The nanobody covered a mostly helical surface of the flagellar secretion chaperone FliS, where leucines, isoleucines and a tyrosine lay among polar and charged side chains. All structures and outcomes here were computed, and none was tested by experiment.

Target: MLGYAKSSNLAAYQSAAAHGGVAASDPHRLIVMLLDGALERIATARGCMQRNETAEKARLINRAMSIVGELRNSLDLRNGGQIAANLAELYDYMCRRLLLATTENKVEMLDEVSTLLHEIRSAWLAIAPEGRGR

Starting nanobody: QLQLVESGGGLVQAGGSMRLSCAASGTILLYPMGWHRQAPGKQRELVARIIGDKTDYDDSVKGRFTISRDNTKNTVYLQMNSLKVEDTAVYYCAAVSVFSRSPSGEWDYWGQGTQVTVSS

Here is the predicted structure of the unmutated complex.
């Protein structure tokens, strides 16, 4: 029971149930929705950056940073142990990279954050919610 | 299962420099990475750690060693400058998933090690 990454990861996001009403009783789904929301906005901002749509790019990146902040703020740093601490550092890093990406107009920095979010999403999906991976 | 392979070790004169590489079998973005060393008859010790762009170093190497990562090559480096005879050890690359339930300071994946010998 203890030592399962699934339980520890879910505990690290226990406060995520307070976000996005529909997923209040399903924290695993709520985190997936936040990850997808950030990824979508980064992908759209990437196109805007390439087309020099500066105002729309900035709006989308700011929204993506807000969503990453929600992911970070949903971590249970008090009881989530090393997993929560590590994820918090990665989310803080992503926000710094997103800010640099828009100020320096560098698509590569958007791609790095997208890769990070995709990897986190994949790891999160591999962790079955309670009762599913049974 | 993340596999780690170190390279770059060898013989170097005191005061010299050397760069170690640790090639991973997959993406390392979600892995705190570290370099450890074990001198003969001593316990293995953490030398340097990196997560994202945050680095931490043992006091004995601070200012002389630099850990870095190239996520596009899934590789972590240890640049060792101003080497001393007491830096002689087997150097190990290690990783732990951000999702690991291992206690803080424990590592789940280890390389085979690469020998660094600093001659006076």
């Amino acid at each position: 029971m203890l030592g399962y990454a699934k339980s520890s990861n879910l505990a690290a996001y226990q406060s995520a149930a307070a976000h996005g009403g529909v997923a209040a009783s399903d924290p695993h789904r709520l985190i997936v929705m936040l990850l997808d929301g950030a990824l979508e906005r980064i992908a759209t901002a990437r196109g805007c950056m390439q087309r020099n749509e500066t105002a729309e790019k900035a709006r989308l990146i700011n929204r993506a940073m807000s969503i990453v902040g929600e992911l970070r703020n949903s971590l249970d740093l008090r009881n989530g142990g090393q997993i929560a601490a590590n994820l918090a550092e990665l989310y803080d890093y992503m926000c710094r990279r997103l800010l640099l990406a828009t100020t320096e107009n560098k698509v590569e920095m958007l791609d790095e954050v997208s890769t990070l979010l995709h990897e986190i999403r994949s790891a999160w999906l591999a962790i079955a919610p309670e009762g599913r991976g049974r | 299962q993340l596999q780690l392979v170190e390279s770059g070790g060898g013989l170097v004169q005191a005061g010299g420099s050397m760069r170690l590489s640790c090639a991973a079998s997959g993406t390392i973005l979600l892995y705190p990475m570290g370099w450890h060393r074990q001198a003969p008859g001593k316990q293995r010790e953490l030398v340097a750690r990196i997560i994202g762009d945050k680095t931490d170093y043992d006091d004995s190497v601070k200012g002389r060693f630099t850990i870095s990562r190239d996520n596009t090559k899934n590789t972590v480096y240890l640049q060792m400058n101003s080497l001393k005879v007491e830096d002689t050890a087997v150097y190990y690359c290690a990783a732990v998933s951000v999702f690991s339930r291992s206690p803080s300071g424990e590592w789940d994946y280890w390389g085979q090690g690469t020998q660094v010998t600093v001659s006076s």

Numbering ran sequentially along each chain, without an antibody scheme. At the start, the binder's CDR1 loop rested on target Thr115, Leu116, Glu119 and Ile120, and CDR2 met the target helix spanning Asn86 to Arg96. CDR3 touched both regions and the target's N-terminal segment.

The first step put threonine in place of Leu29, isoleucine in place of Ser100 and asparagine in place of Arg101. It scored below the start. Leu29 had rested against target Thr115 and Leu116, and Arg101 against target Ser8. The variant could not be placed reliably, and no single change could be blamed.

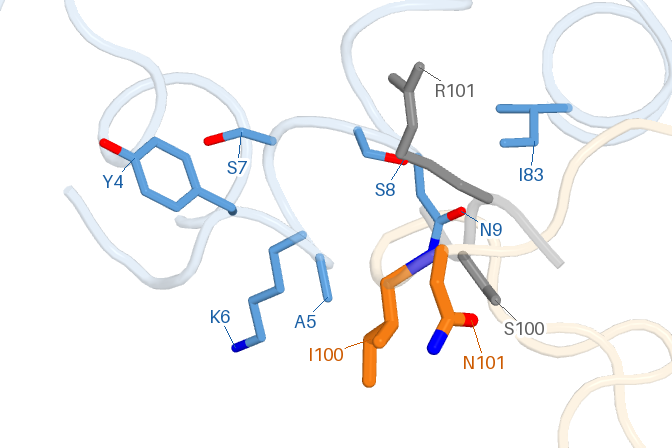
Asparagine in place of Arg101 and isoleucine in place of Ser100 near target Ser8, Asn9 and Ile83, with old side chains gray, new ones orange and target residues blue. Each close-up shows one of several predicted models, with close polar atoms joined by dashes; the text counts only contacts that most of the models share.

With tryptophan in place of Asp53 in CDR2, predicted binding was weaker. Aspartate had touched target Tyr93 and formed a salt bridge with target Arg96. The new pose was uncertain, but a bulky neutral ring could not have supplied that charge pair.

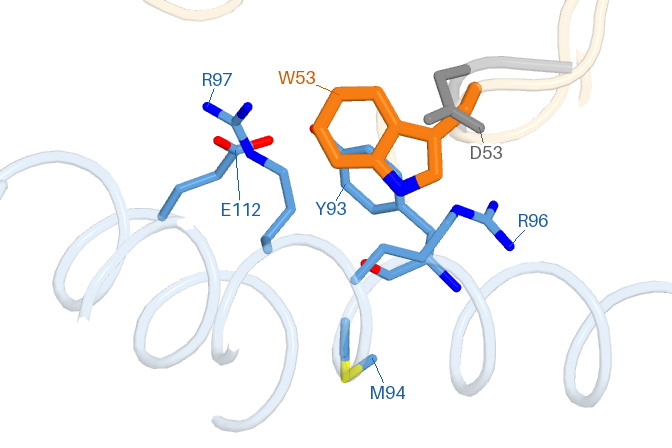
Tryptophan in place of Asp53, overlaid on the earlier pose beside target Tyr93 and Arg96.

Next came lysine in place of Leu30, tyrosine in place of Pro32 and valine in place of Ile51. The modelled interaction got stronger, and all three were kept. Lys30 formed a salt bridge with target Glu119 and Tyr32 hydrogen-bonded to target Asn86, while the smaller Val51 lost most of isoleucine's packing. The whole binder also shifted, further obscuring each change's share.

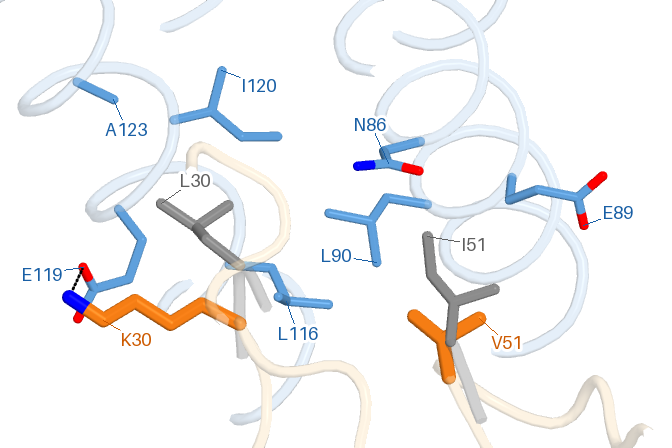
Lysine in place of Leu30 and valine in place of Ile51, with target Leu90 and Glu119.

Phenylalanine in place of Ser100 in CDR3 scored far below the best design so far. Serine had only grazed target Ile83, and the variant had no dependable pose. The loop may have lacked room for a large ring.

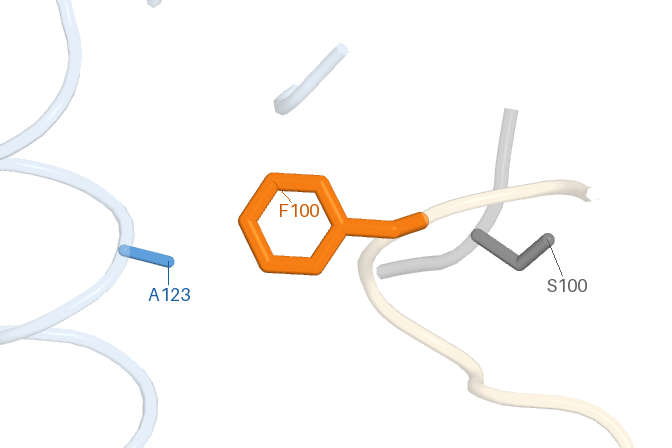
Phenylalanine in place of Ser100, near target Ala123.

Asparagine in place of Lys54 in CDR2 made predicted binding much weaker. Lysine had formed a salt bridge with target Glu89, which a shorter, neutral amide could not reproduce. That loss was a plausible cause, although the new geometry was unresolved.

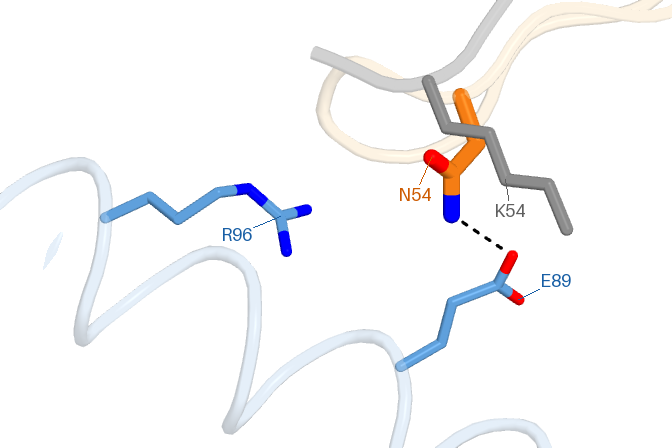
Asparagine in place of Lys54, with target Glu89 and Arg96.

Methionine in place of Val51 strengthened the modelled interaction and was carried forward. Valine had scarcely reached target Leu90, whereas methionine lay against both Leu90 and neighbouring Glu89. Its longer, flexible side chain probably filled space that valine left empty.

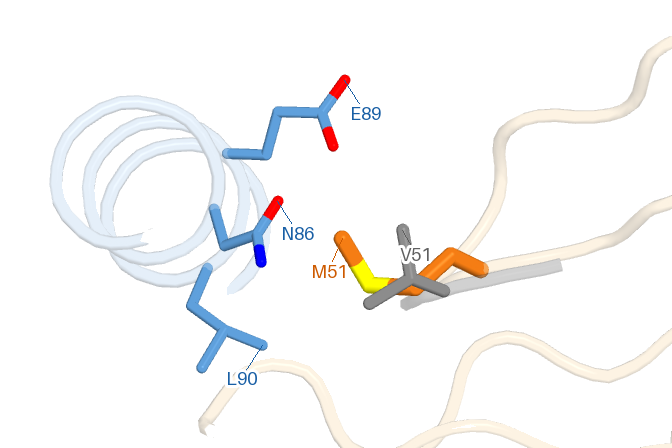
Methionine in place of Val51, beside target Asn86, Glu89 and Leu90.

Alanine in place of Val98 in CDR3 scored about level with the best design so far, and valine stayed. Packing moved from target Asn86 to Leu90, but the hydrogen bond to Asn86 survived. That bond came from the binder's backbone, which may explain why a smaller side chain was tolerated.

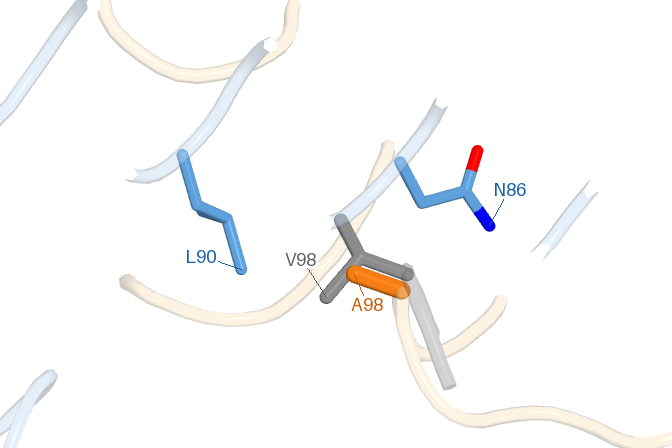
Alanine in place of Val98, with target Asn86 and Leu90.

The following step combined leucine in place of Lys30, arginine in place of Tyr32 and leucine in place of Val98. Predicted binding was far weaker. The side chains that had bonded to target Glu119, Asn86 and Glu89 were replaced together, and no trustworthy pose emerged to show which mattered.

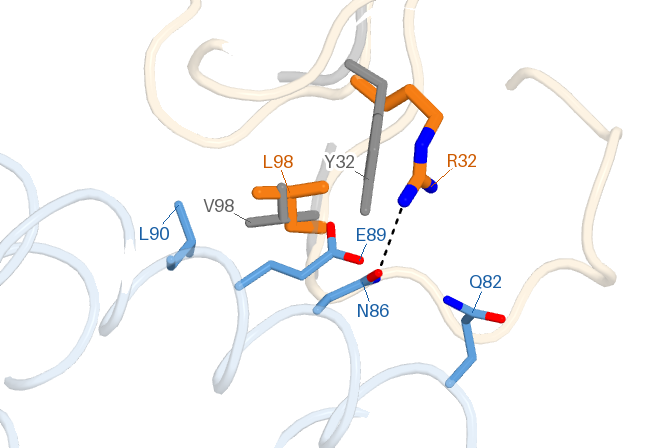
Leucine in place of Val98 and arginine in place of Tyr32, near target Asn86, Glu89 and Leu90.

With threonine in place of Phe99 in CDR3, the modelled interaction got much weaker. The ring had contacted target Leu10, Glu119 and Ile120. Threonine kept the latter two contacts, reached target Ala123 and added a hydrogen bond to Glu119, yet these apparently could not replace the burial of a large nonpolar ring.

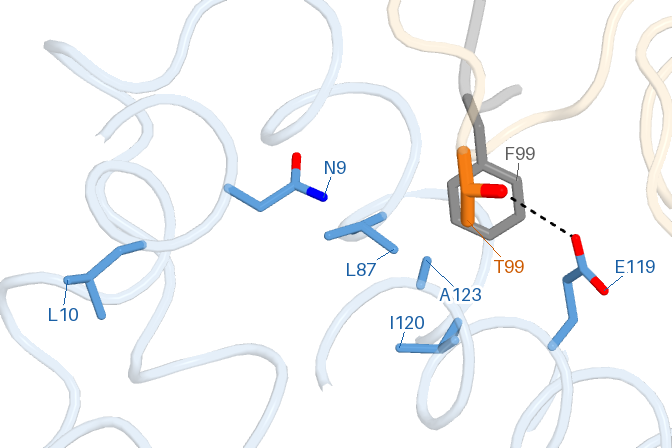
Threonine in place of Phe99, among target Leu10, Glu119, Ile120 and Ala123.

Leucine in place of Lys30, now alone, scored far below the best design so far. Leucine touched target Leu116 and Glu119, but the salt bridge disappeared, as did contacts from binder Phe99 to target Glu119 and binder Asn71 to target Glu112. A purely nonpolar side chain seemed poorly suited beside the carboxylate of Glu119.

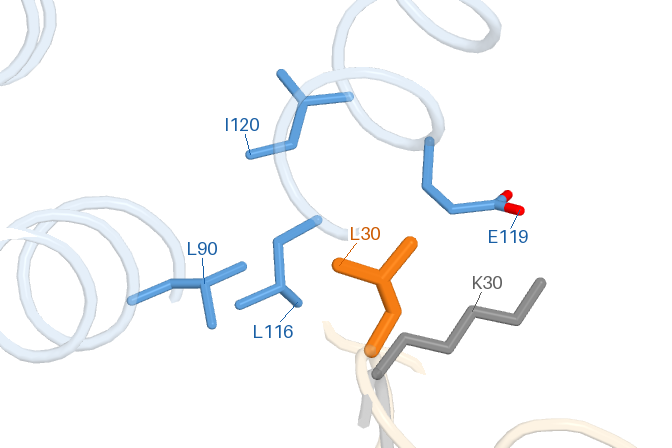
Leucine in place of Lys30, with target Leu116 and Glu119.

Tyrosine in place of Ser100, together with glycine in place of Arg101, weakened predicted binding. Arginine's hydrogen bond to target Ser8 vanished, and both new residues merely brushed the target. The lost bond, the added bulk or a looser loop could each have contributed.

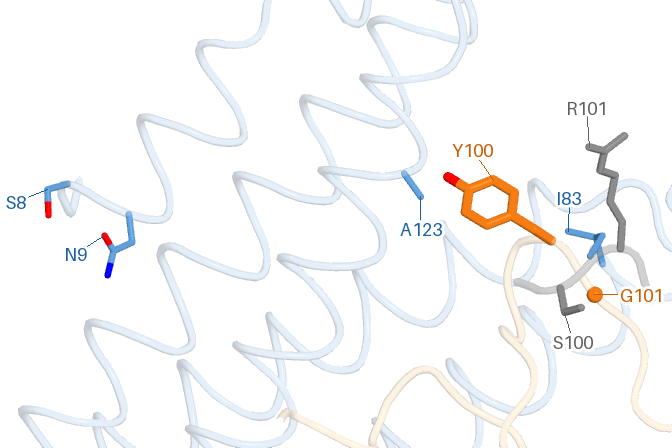
Tyrosine in place of Ser100 and glycine in place of Arg101, near target Ser8, Ile83 and Ala123.

A step with histidine in place of Met51, leucine in place of Phe99 and tyrosine in place of Arg101 scored far below the best design so far. The old residues had engaged target Leu90, Ile120 and Ser8, respectively. With three sites disturbed and the placement uncertain, the cause remained open.

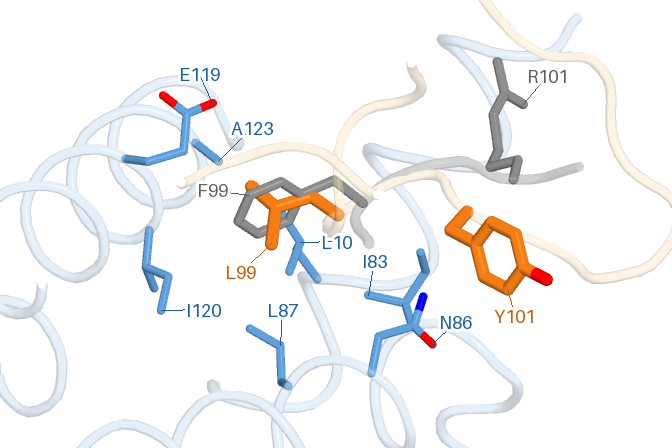
Leucine in place of Phe99 and tyrosine in place of Arg101, with target Leu10, Ile83 and Ile120.

The modelled interaction got weaker with leucine in place of Ser100. Leucine settled against target Asn9, which serine had hardly touched, and binder Phe99 gained contact with target Leu87. These added contacts did not explain the decline.

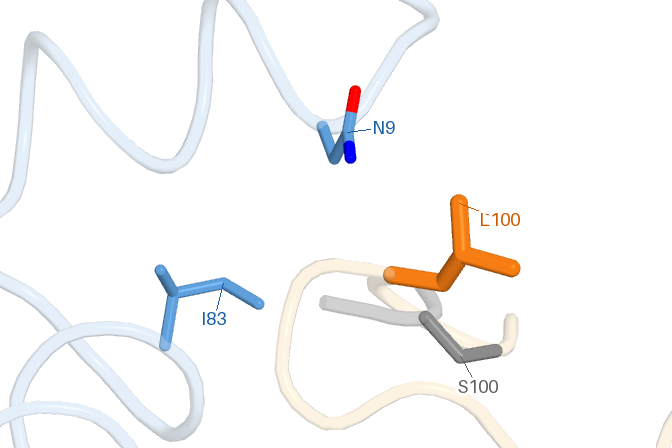
Leucine in place of Ser100, beside target Asn9 and Ile83.

Serine in place of Tyr32 in CDR1 left predicted binding essentially unchanged, and tyrosine was retained. The hydrogen bonds to target Asn86 and Glu89 were lost, while binder Met51 gained contact with Asn86. Either those bonds contributed little or the new packing compensated.

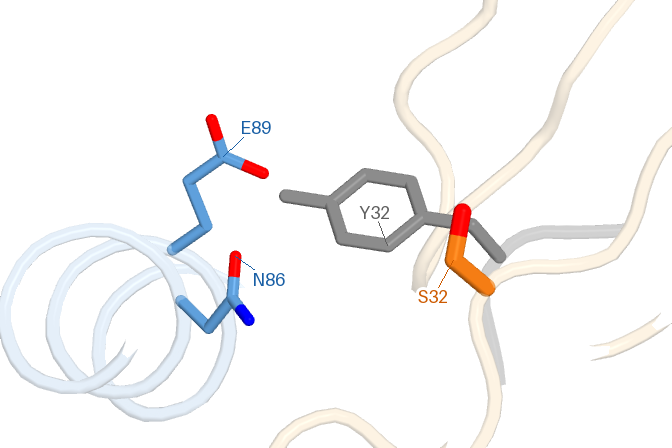
Serine in place of Tyr32, with target Asn86 and Glu89.

Predicted binding was much weaker with tyrosine in place of Phe99. Only a hydroxyl had been added, yet the binder could no longer be positioned with confidence. The surroundings of the old ring, including target Leu10 and Ile120, may have offered that group neither room nor a suitable partner.

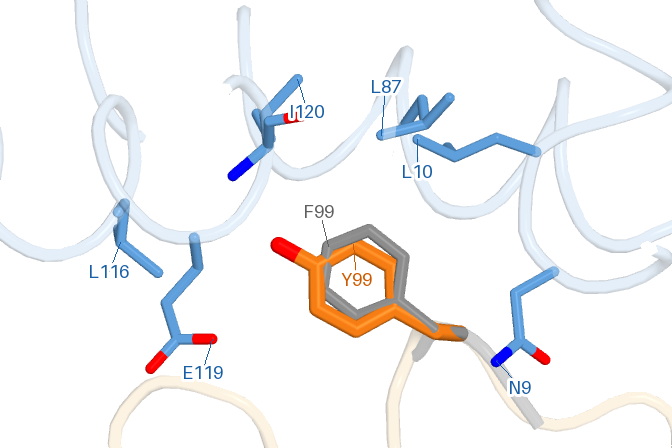
Tyrosine in place of Phe99, overlaid on the earlier pose among target Leu10, Leu87 and Ile120.

Alanine in place of Gly52 in CDR2 scored above the best design so far and was kept. Glycine had made only glancing contact with target Tyr93, while alanine packed against it. The added methyl group probably improved the fit to the aromatic side chain.

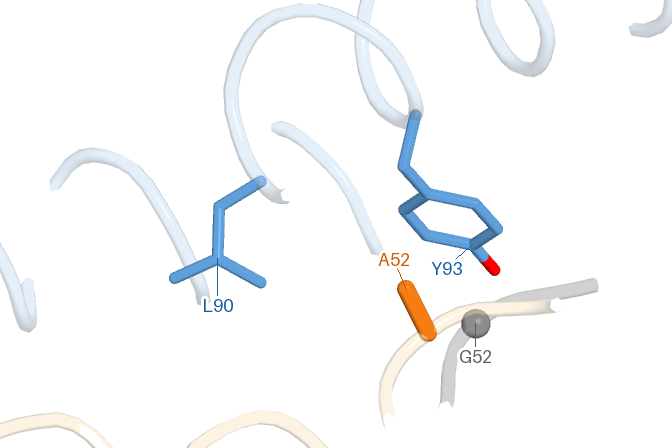
Alanine in place of Gly52, beside target Leu90 and Tyr93.

Leucine in place of Ala52, arginine in place of Lys54 and aspartate in place of Gly105 made the modelled interaction far weaker. Leu52 reached target Leu90 as well as Tyr93, Arg54 formed a salt bridge with target Glu89, and position 105 still made no lasting contact. However, binder framework residue Asn71 lost hydrogen bonds to target Tyr93 and Glu112, perhaps because larger side chains displaced it.

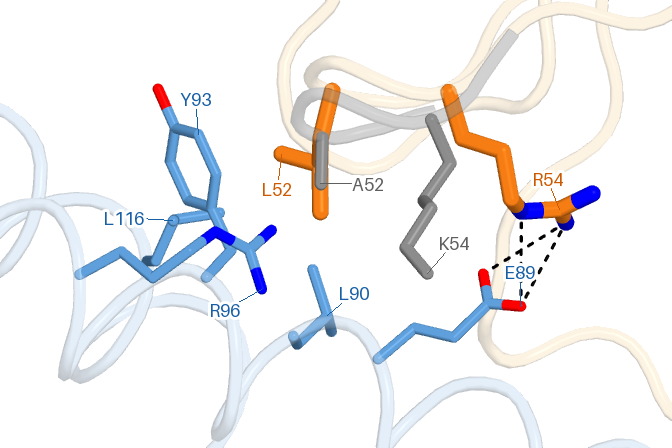
Leucine in place of Ala52 and arginine in place of Lys54, with target Glu89, Leu90 and Tyr93.

With threonine in place of Lys30 and arginine in place of Tyr32, predicted binding was stronger, and both were kept. Thr30 still touched target Glu119, though without a salt bridge. Arg32 preserved the hydrogen bond to target Asn86 and added a salt bridge to target Glu89. The new charge pair may have offset the lost one, but neither change was tested alone.

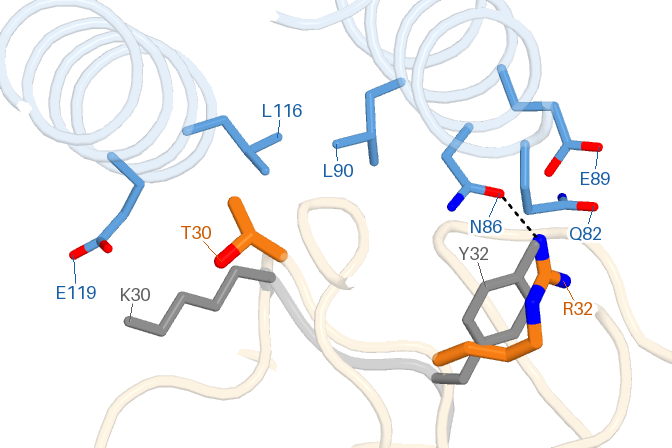
Arginine in place of Tyr32 and threonine in place of Lys30, with target Asn86, Glu89 and Glu119.

That variant was the best overall and scored far above the start, with a confidently predicted interface. It differed from the start by Thr30, Arg32, Met51 and Ala52.

Final nanobody: QLQLVESGGGLVQAGGSMRLSCAASGTILTYRMGWHRQAPGKQRELVARIMADKTDYDDSVKGRFTISRDNTKNTVYLQMNSLKVEDTAVYYCAAVSVFSRSPSGEWDYWGQGTQVTVSS

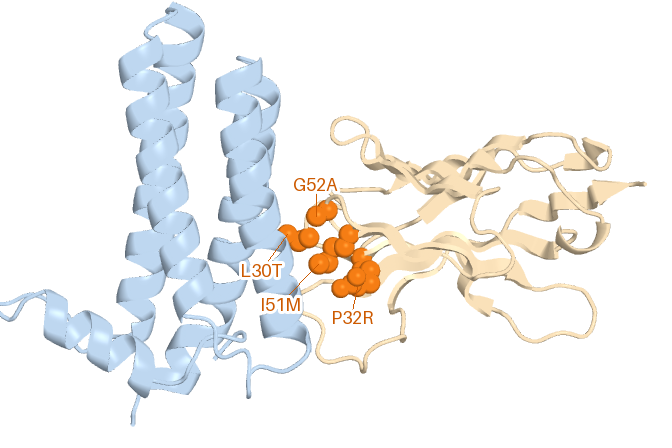
The final complex, with the target pale blue, the binder pale orange and side chains that differ from the start as orange spheres.

Taken together, the predictions favored closely fitted nonpolar side chains on the binder: phenylalanine at 99 against target Ile120 and Ala123, methionine at 51 along the helix bearing target Glu89, and alanine at 52 on target Tyr93. Around these they favored Asp53 opposite target Arg96, lysine over asparagine at 54, and a polar residue at 30 beside target Glu119, best as threonine accompanied by Arg32 reaching target Asn86 and Glu89. Binder position 98 bonded to Asn86 through its backbone and accepted valine or alanine. The changes to avoid, by these predictions, were leucine at 30, threonine or tyrosine at 99, bulky replacements for Ser100, and the neutral replacements tried at 53 and 54.